# Shaping a minibinder against DhaM

The target is DhaM from Bacillota, the phosphoryl donor subunit of dihydroxyacetone kinase. Its binding site is a largely helical surface where hydrophobic side chains lie among charged ones. The binder has 63 residues and three helices.

Target sequence: MVGIVVVSHSFDLAKDIKKLCKEIASNAHIAAAGGTEDGRFGTDVKRIIDAINEVYSEDGVIIIFDMGSAYNSAEMAVDCIDECKKDKIEIIDTAFVEGSLTAAVEAGIGKNIDEIKRILNTMCLNKMP

Starting binder: GASFRFLAGDPPNSPHRRMLRRLVAMSKPRFEAIIRANPDDPELQRRLRAIYALLERLARALN

Co-folded model of the target and the binder:
Amino acid sequence: MVGIVVVSHSFDLAKDIKKLCKEIASNAHIAAAGGTEDGRFGTDVKRIIDAINEVYSEDGVIIIFDMGSAYNSAEMAVDCIDECKKDKIEIIDTAFVEGSLTAAVEAGIGKNIDEIKRILNTMCLNKMP
Amino acid sequence: GASFRFLAGDPPNSPHRRMLRRLVAMSKPRFEAIIRANPDDPELQRRLRAIYALLERLARALN
């Protein structure tokens, strides 16, 4: 099953999105990476790495982020992941709330990364810096 | 149906509640466009409409 990582500058927002995803797709593999280590507004590369490793499988991982600067943190996190896993990890520019819910639902019914990316790309907001 | 128990205890004007409310309000018209763009896949349509129904209920719960 494709794993989903939701990255936000807000710890509470990332947790809320994970809970929403679990409500509509109870079998989905979702991890939240929000806020700094001390709970302030921002991102934490280590938290993103831990979230990737929590949900990683041979089916891969999709990372969804709330705003452009979180992309840089997600990219740094992927750079720290084992080389053999990196090509199965995708950071996707998509709408944060509706994209995360859609990814969770589609992953939960067994869609692969390419199938999920196709839908998520229709919600692109050009958030990548 | 979906439960919004995670909203309990949050002040209505907390920063993350305001962010979530704005994001949900923006999401509904964008998601309607996505549903319209995928008319030929009835299974996908059913899943997307379930997500839209969740967004509508969430918008109500956030107000």
């Amino acid at each position: 099953m494709v794993g989903i990582v939701v990255v936000s500058h807000s710890f509470d927002l990332a947790k809320d999105i994970k809970k929403l995803c679990k409500e509509i797709a109870s079998n989905a593999h979702i991890a939240a990476a929000g806020g700094t280590e001390d709970g302030r507004f921002g991102t934490d590369v280590k938290r993103i790495i831990d979230a990737i490793n929590e949900v990683y499988s041979e089916d891969g991982v999709i990372i969804i982020f709330d705003m452009g600067s979180a992309y840089n943190s997600a990219e740094m996190a992927v750079d720290c992941i084992d080389e053999c896993k990196k090509d199965k990890i995708e950071i996707i520019d998509t709408a944060f709330v509706e994209g995360s819910l859609t990814a969770a639902v589609e992953a939960g019914i067994g869609k692969n990364i390419d199938e999920i990316k196709r839908i998520l790309n229709t919600m692109c907001l050009n958030k990548m810096p | 149906g979906a439960s919004f128990r995670f909203l309990a205890g949050d002040p209505p004007n907390s920063p993350h509640r305001r962010m979530l409310r704005r994001l949900v309000a923006m999401s509904k018209p964008r998601f309607e466009a996505i549903i319209r763009a995928n008319p030929d896949d009835p299974e996908l349509q059913r899943r997307l409409r379930a997500i839209y129904a969740l967004l509508e209920r969430l918008a109500r719960a956030l107000n």

All structures and outcomes here are computed predictions, and none comes from an experiment. Each design mutates the best binder so far, called the parent. Mutations are always in the binder, and the residues they contact belong to the target.

## The nonpolar contacts of helices 2 and 3

Design 1 combines A2G, S3F, F31W and L58F. In the parent, A2 and S3 graze target E23, F31 lies against E98 and M123, and L58 meets target L20. With this variant, binding is expected to fall sharply. F3 gains contact with E23 and F58 keeps target L20, but W31 loses M123, and binder F6 and L54 each lose a leucine partner. The larger rings may crowd the interface.

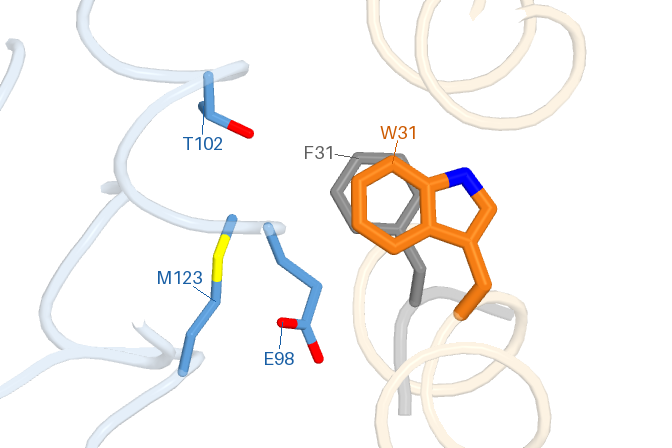
F31W beside target E98, T102 and M123, with the old side chain gray, the new one orange and target residues blue. Dashes in these pictures mark polar contacts in a single prediction; some don't hold up in repeat predictions, and the text doesn't count them.

Design 2 makes S27T, at a serine against target E98, and L58E, at the leucine against target L20. Think of this pair as a large predicted downgrade. The binder cannot be placed reliably, so its contacts are unknown. A carboxylate facing a leucine is a plausible cause.

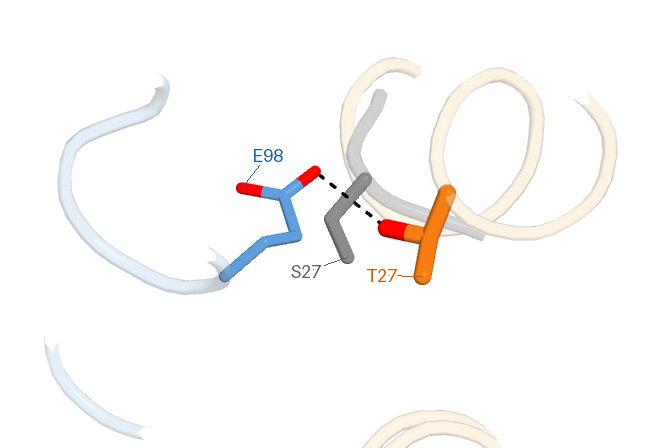
S27T beside target E98.

Design 3 carries F4M and I51T. Binder F4 rests on target L20, while I51 nestles among I24, L101, T102 and V105. In silico, affinity declines steeply. M4 holds no lasting contact, and T51 only skims L101, T102 and V105. Threonine is probably too small and polar for this mostly hydrophobic pocket.

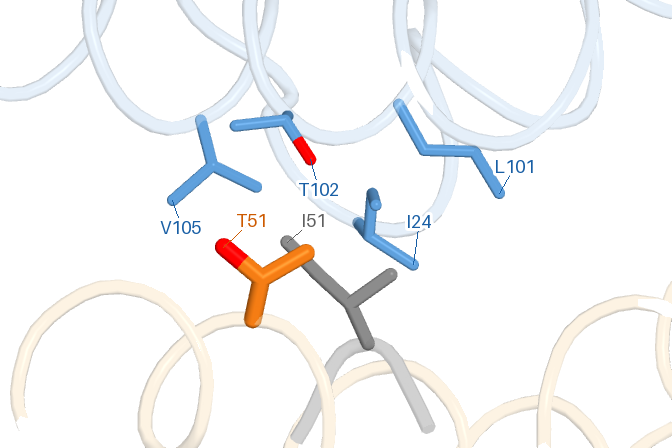
I51T with target I24, L101, T102 and V105.

Design 4 brings L20N, R30H, F31Y and I51W. Binder L20 touches target L13, R30 forms a salt bridge with E98, F31 meets E98 and M123, and I51 fills its pocket. Binding is expected to drop far below the parent's, and no dependable pose emerges. Tryptophan may overfill the pocket, although lost hydrophobic or charge contacts could matter as much.

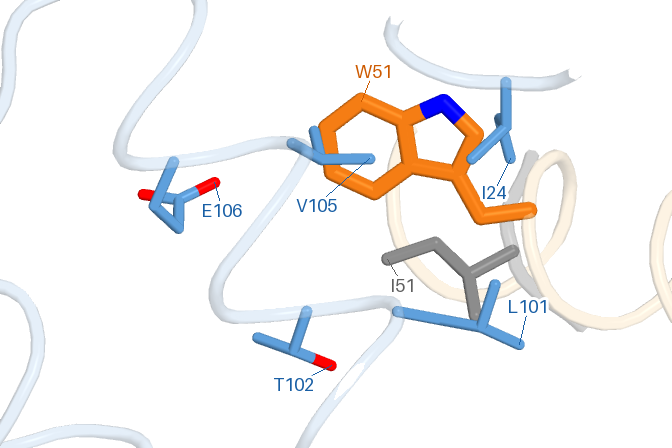
I51W, laid onto the parent's pose, with target I24, L101, T102, V105 and E106.

## The end of helix 2 and the loops

Design 5 introduces A2P, S27A, F31Q and R49K. Binder A2 grazes target E23, S27 and F31 both meet E98, F31 also meets M123, and R49 has no regular partner. The set counts as a predicted upgrade and becomes the parent. P2 settles against E23, A27 touches V97 as well as E98, and Q31 lightly brushes E98 and T102. Alanine favors helices, and glutamine may suit these polar neighbors better than a ring does, but no single mutation can take the credit.

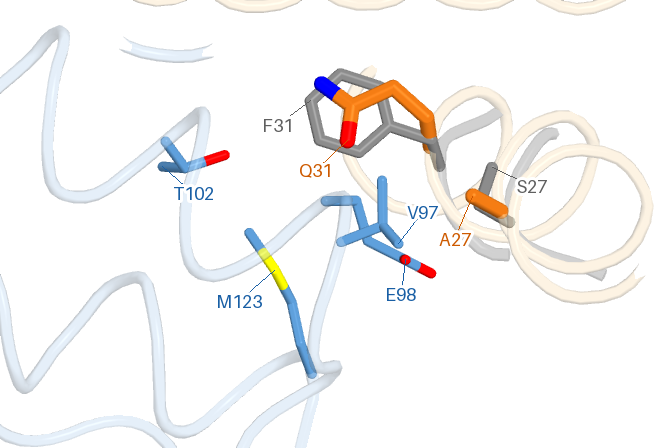
F31Q and S27A with target V97, E98, T102 and M123.

Design 6 pairs I34T, at a residue against target M123, with N38H, at a loop residue with no stable contact. Computed affinity improves, and both mutations are carried forward. T34 retains M123, while H38 lies against target T122 and hydrogen bonds to it. This added anchor may outweigh the contact that binder L55 loses with L101.

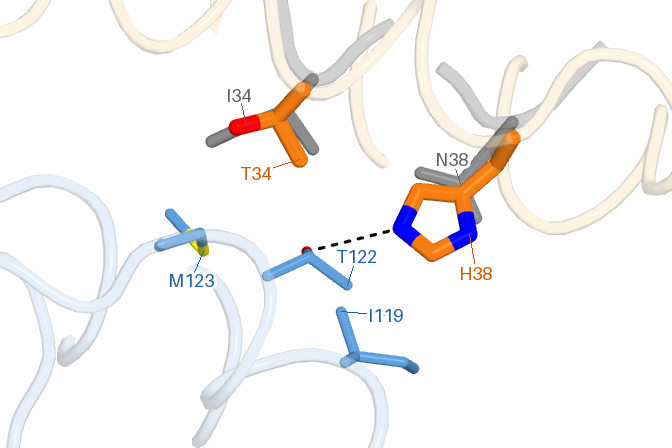
I34T and N38H with target I119, T122 and M123.

## The surface from target L13 to E23

Design 7 has F6I, L20I, H38N and A50T. Binder F6 covers target D16 and K19, binder L20 touches L13, H38 holds T122, and A50 skims I24. Binding is expected to decrease greatly. I6 and I20 keep the old partners and add neighbors, while N38 keeps only the hydrogen bond. Elsewhere, binder A27, R30 and L54 lose close contacts with E98 or L101. Isoleucine branches near the backbone and may shift how the binder sits.

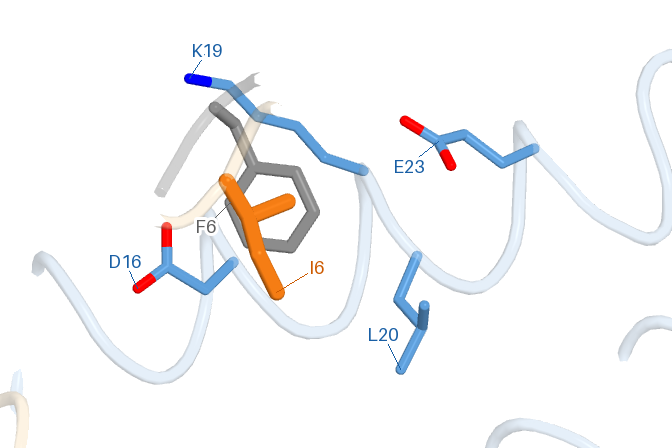
F6I with target D16, K19, L20 and E23.

Design 8 tries S3N and A37R. The S3 backbone hydrogen bonds to target E23, and A37 has no consistent partner. Think of these as neutral for predicted binding, so the parent stays. R37 bonds to the backbone of target T122, but N3 only grazes E23 and binder L20 leaves L13. Gains and losses may cancel.

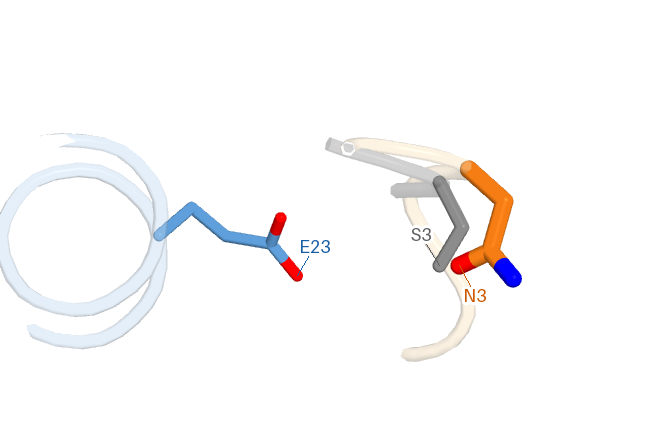
S3N beside target E23.

Design 9 combines F4M, L20W, L54F and L58A. Binder F4 and L58 touch target L20, binder L20 touches L13, and L54 meets I24 and L101. In silico, affinity is on par with the parent's, which is retained. W20 spreads over target L13, D16, I17, L20 and V97 and hydrogen bonds to D16. F54 also reaches further, M4 keeps its contact, and A58 loses its own. The new rings may compensate for the shortened residue 58. Because F4M is tolerated here, I51T becomes the likelier problem in design 3.

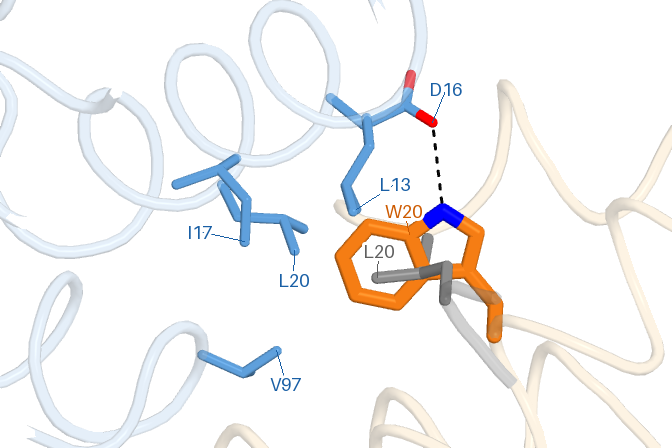
L20W with target L13, D16, I17, L20 and V97.

## The charged borders

Design 10 makes R30H, L44E, R47I and L48Y. Binder R30 and R47 form salt bridges with target E98 and E106, L44 rests on I119, and L48 skims T102. Binding is expected to weaken substantially. H30 offers E98 a hydrogen bond in place of the salt bridge, I47 moves to I119, and E44 scarcely reaches I119. Y48 bonds to T122, while binder H38 loses its bond there. Giving up both salt bridges and putting an acid beside an isoleucine probably contribute.

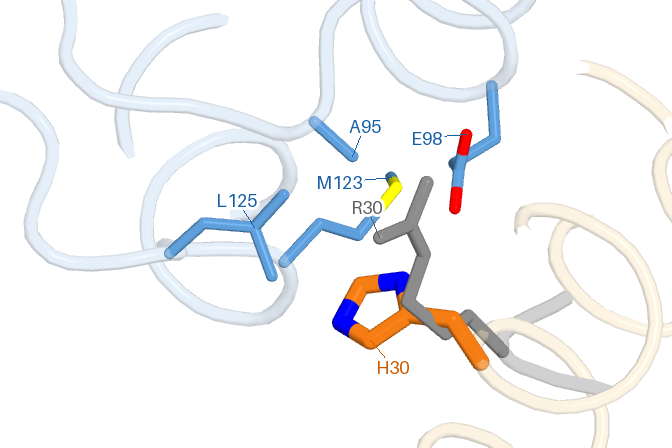
R30H with target A95, E98, M123 and L125.

Design 11 joins F6Y, at the ring over target D16 and K19, to L20I, at the leucine against target L13. This amounts to a major downgrade in predicted binding. Y6 leaves D16 but hydrogen bonds to E23 and the backbone of target L20, and I20 touches L13 and D16. These contacts do not explain the drop. Design 7 also pairs L20I with a change at binder F6, so the two positions cannot be separated.

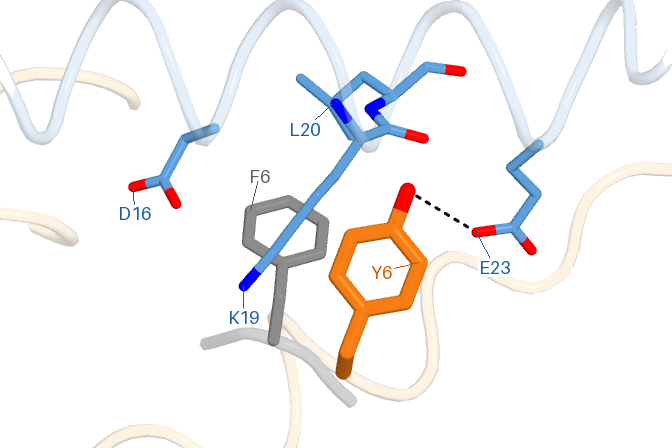
F6Y with target D16, K19, L20 and E23.

Design 12 carries S3N, G9E, P39A and R57Q. The S3 backbone bonds to target E23, and the other three residues have no steady partners. Modelled affinity rises, making this the parent. N3 keeps the backbone bond, and E9 forms a salt bridge with target K19. Binder R17 now pairs with D16, Y52 meets E98 and L55 meets V97, although A27 and R30 sit less closely against E98. S3N brings no net gain in design 8, so the new charge pairs are a likelier explanation.

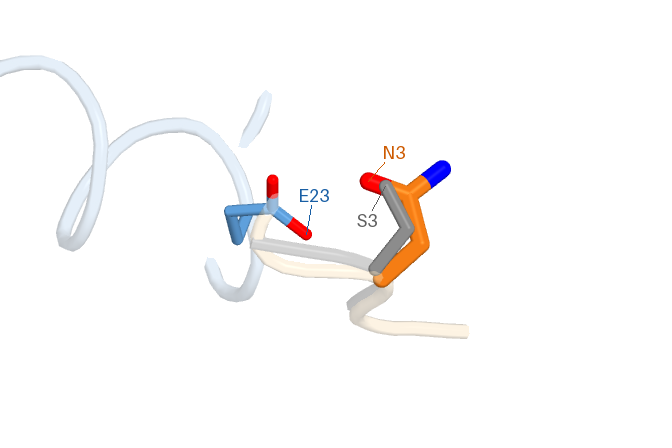
S3N beside target E23.

## The center of the interface and its surroundings

Design 13 introduces G1R, R17M, L23K and L54Q. Binder G1 has no fixed partner, R17 pairs with target D16, L23 touches V97, and L54 meets target L20, I24 and L101. Binding is expected to decrease steeply. The binder adopts a different pose, with K23 at target N126, Q54 at L13 and D16, and neither R1 nor M17 engaged. Making two central leucines polar while removing a salt bridge probably undermines the original arrangement.

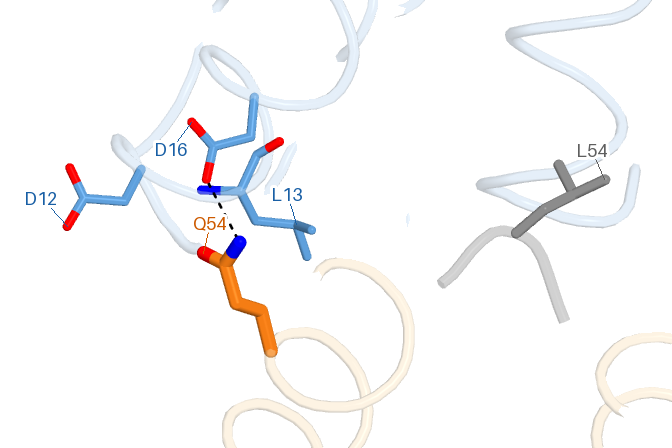
L54Q, with the parent laid onto the new pose, beside target D12, L13 and D16.

Design 14 makes R47H and I51V. Binder R47 bridges to target E106 and lies along V105 and I109, while I51 meets L101, T102 and V105. Think of the pair as a predicted downgrade. H47 hydrogen bonds to E106 but loses the salt bridge and I109. V51 contacts I24, E98 and L101, leaving T102 and V105. Both replacements may be too short to do their predecessors' jobs.

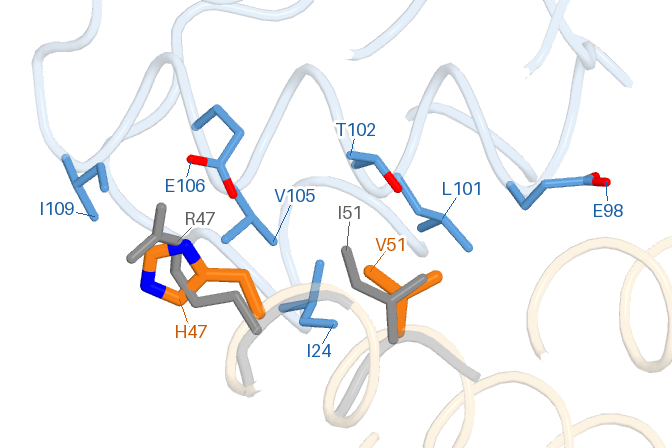
I51V and R47H with target I24, E98, L101, T102, V105, E106 and I109.

Design 15 has F4L, R5K, L23F and A27T. Binder F4 rests on target L20 and L23 on V97, while R5 and A27 graze E23 and E98, respectively. In silico, affinity matches the parent's, and the mutations are not kept. F23 extends to target L13, D66 and F96, and T27 meets E98. Meanwhile L4 loosens, K5 disengages, and binder L54 and L55 lose contacts, perhaps offsetting the gains. Tolerance of T27 here points toward L58E as the trouble in design 2.

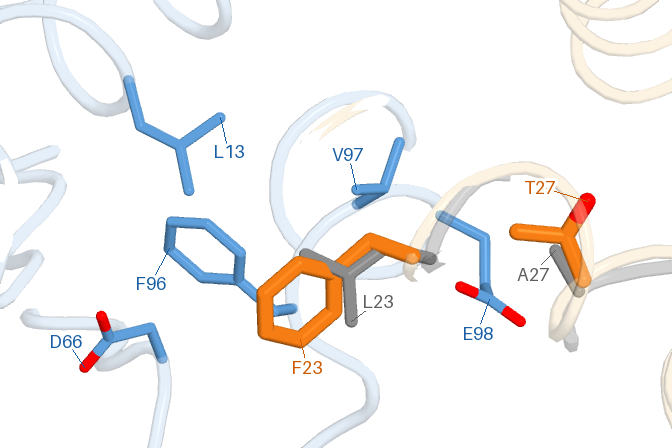
L23F and A27T with target L13, D66, F96, V97 and E98.

Design 16 combines M19Y, V24L, L48I and A50V. Binder M19 touches target L13 and F41, and V24, L48 and A50 skim V97, T102 and I24, respectively. Binding is expected to stay level, so the parent remains. Y19 trades F41 for a hydrogen bond to D66, L24 still only brushes V97, and I48 and V50 make no lasting contact. The trade appears roughly even, and the other positions seem peripheral.

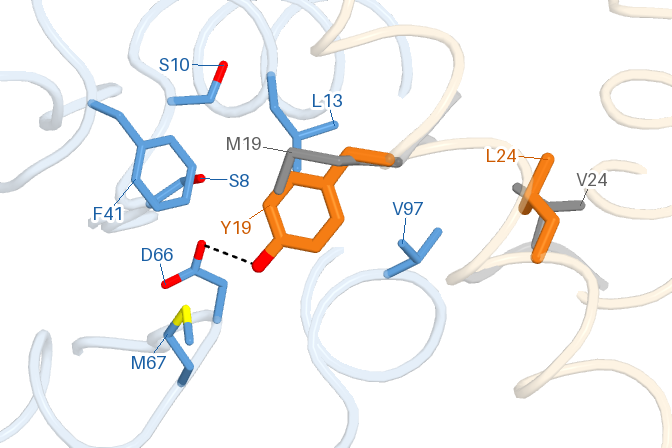
M19Y and V24L with target S8, S10, L13, F41, D66, M67 and V97.

## What the target asks of a binder

Design 12 is the best overall, with a confidently modelled interface and predicted binding far better than the start's. It accumulates A2P, S3N, G9E, S27A, F31Q, I34T, N38H, P39A, R49K and R57Q.

Final binder: GPNFRFLAEDPPNSPHRRMLRRLVAMAKPRQEATIRAHADDPELQRRLKAIYALLEQLARALN

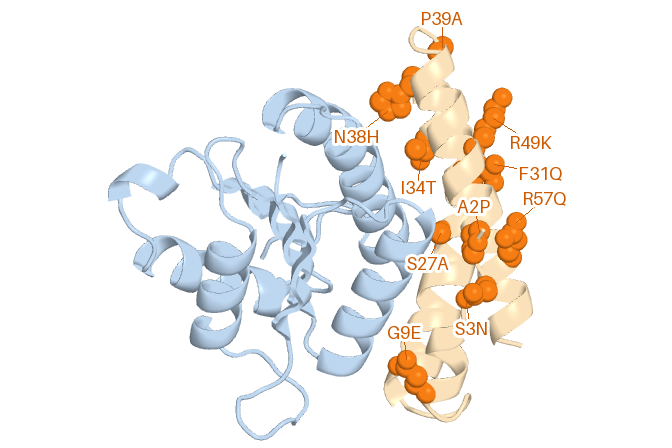
The final complex, with the target pale blue, the binder pale orange and side chains that differ from the start as orange spheres.

The predictions favor a hydrophobic center, with binder positions 4, 20, 23, 51, 54, 55 and 58 covering target L13, L20, I24, V97, L101 and V105. Isoleucine fits best among the residues tried at 51, since designs with threonine, valine or tryptophan all fare worse. Larger rings at 20, 23 and 54 can be accommodated in some combinations, without a net gain.

Around that center, the predictions favor complementary charges: binder E9 with target K19, R17 with D16, R30 with E98, and R47 with E106. They also favor phenylalanine at binder position 6, glutamine at 31, and histidine at 38 against target T122.

The changes to avoid are polar residues in the center, shorter replacements for the paired arginines, tryptophan or tyrosine at 31, and L20I together with a change at binder F6. Every design changes several residues at once, so each of these preferences remains an inference.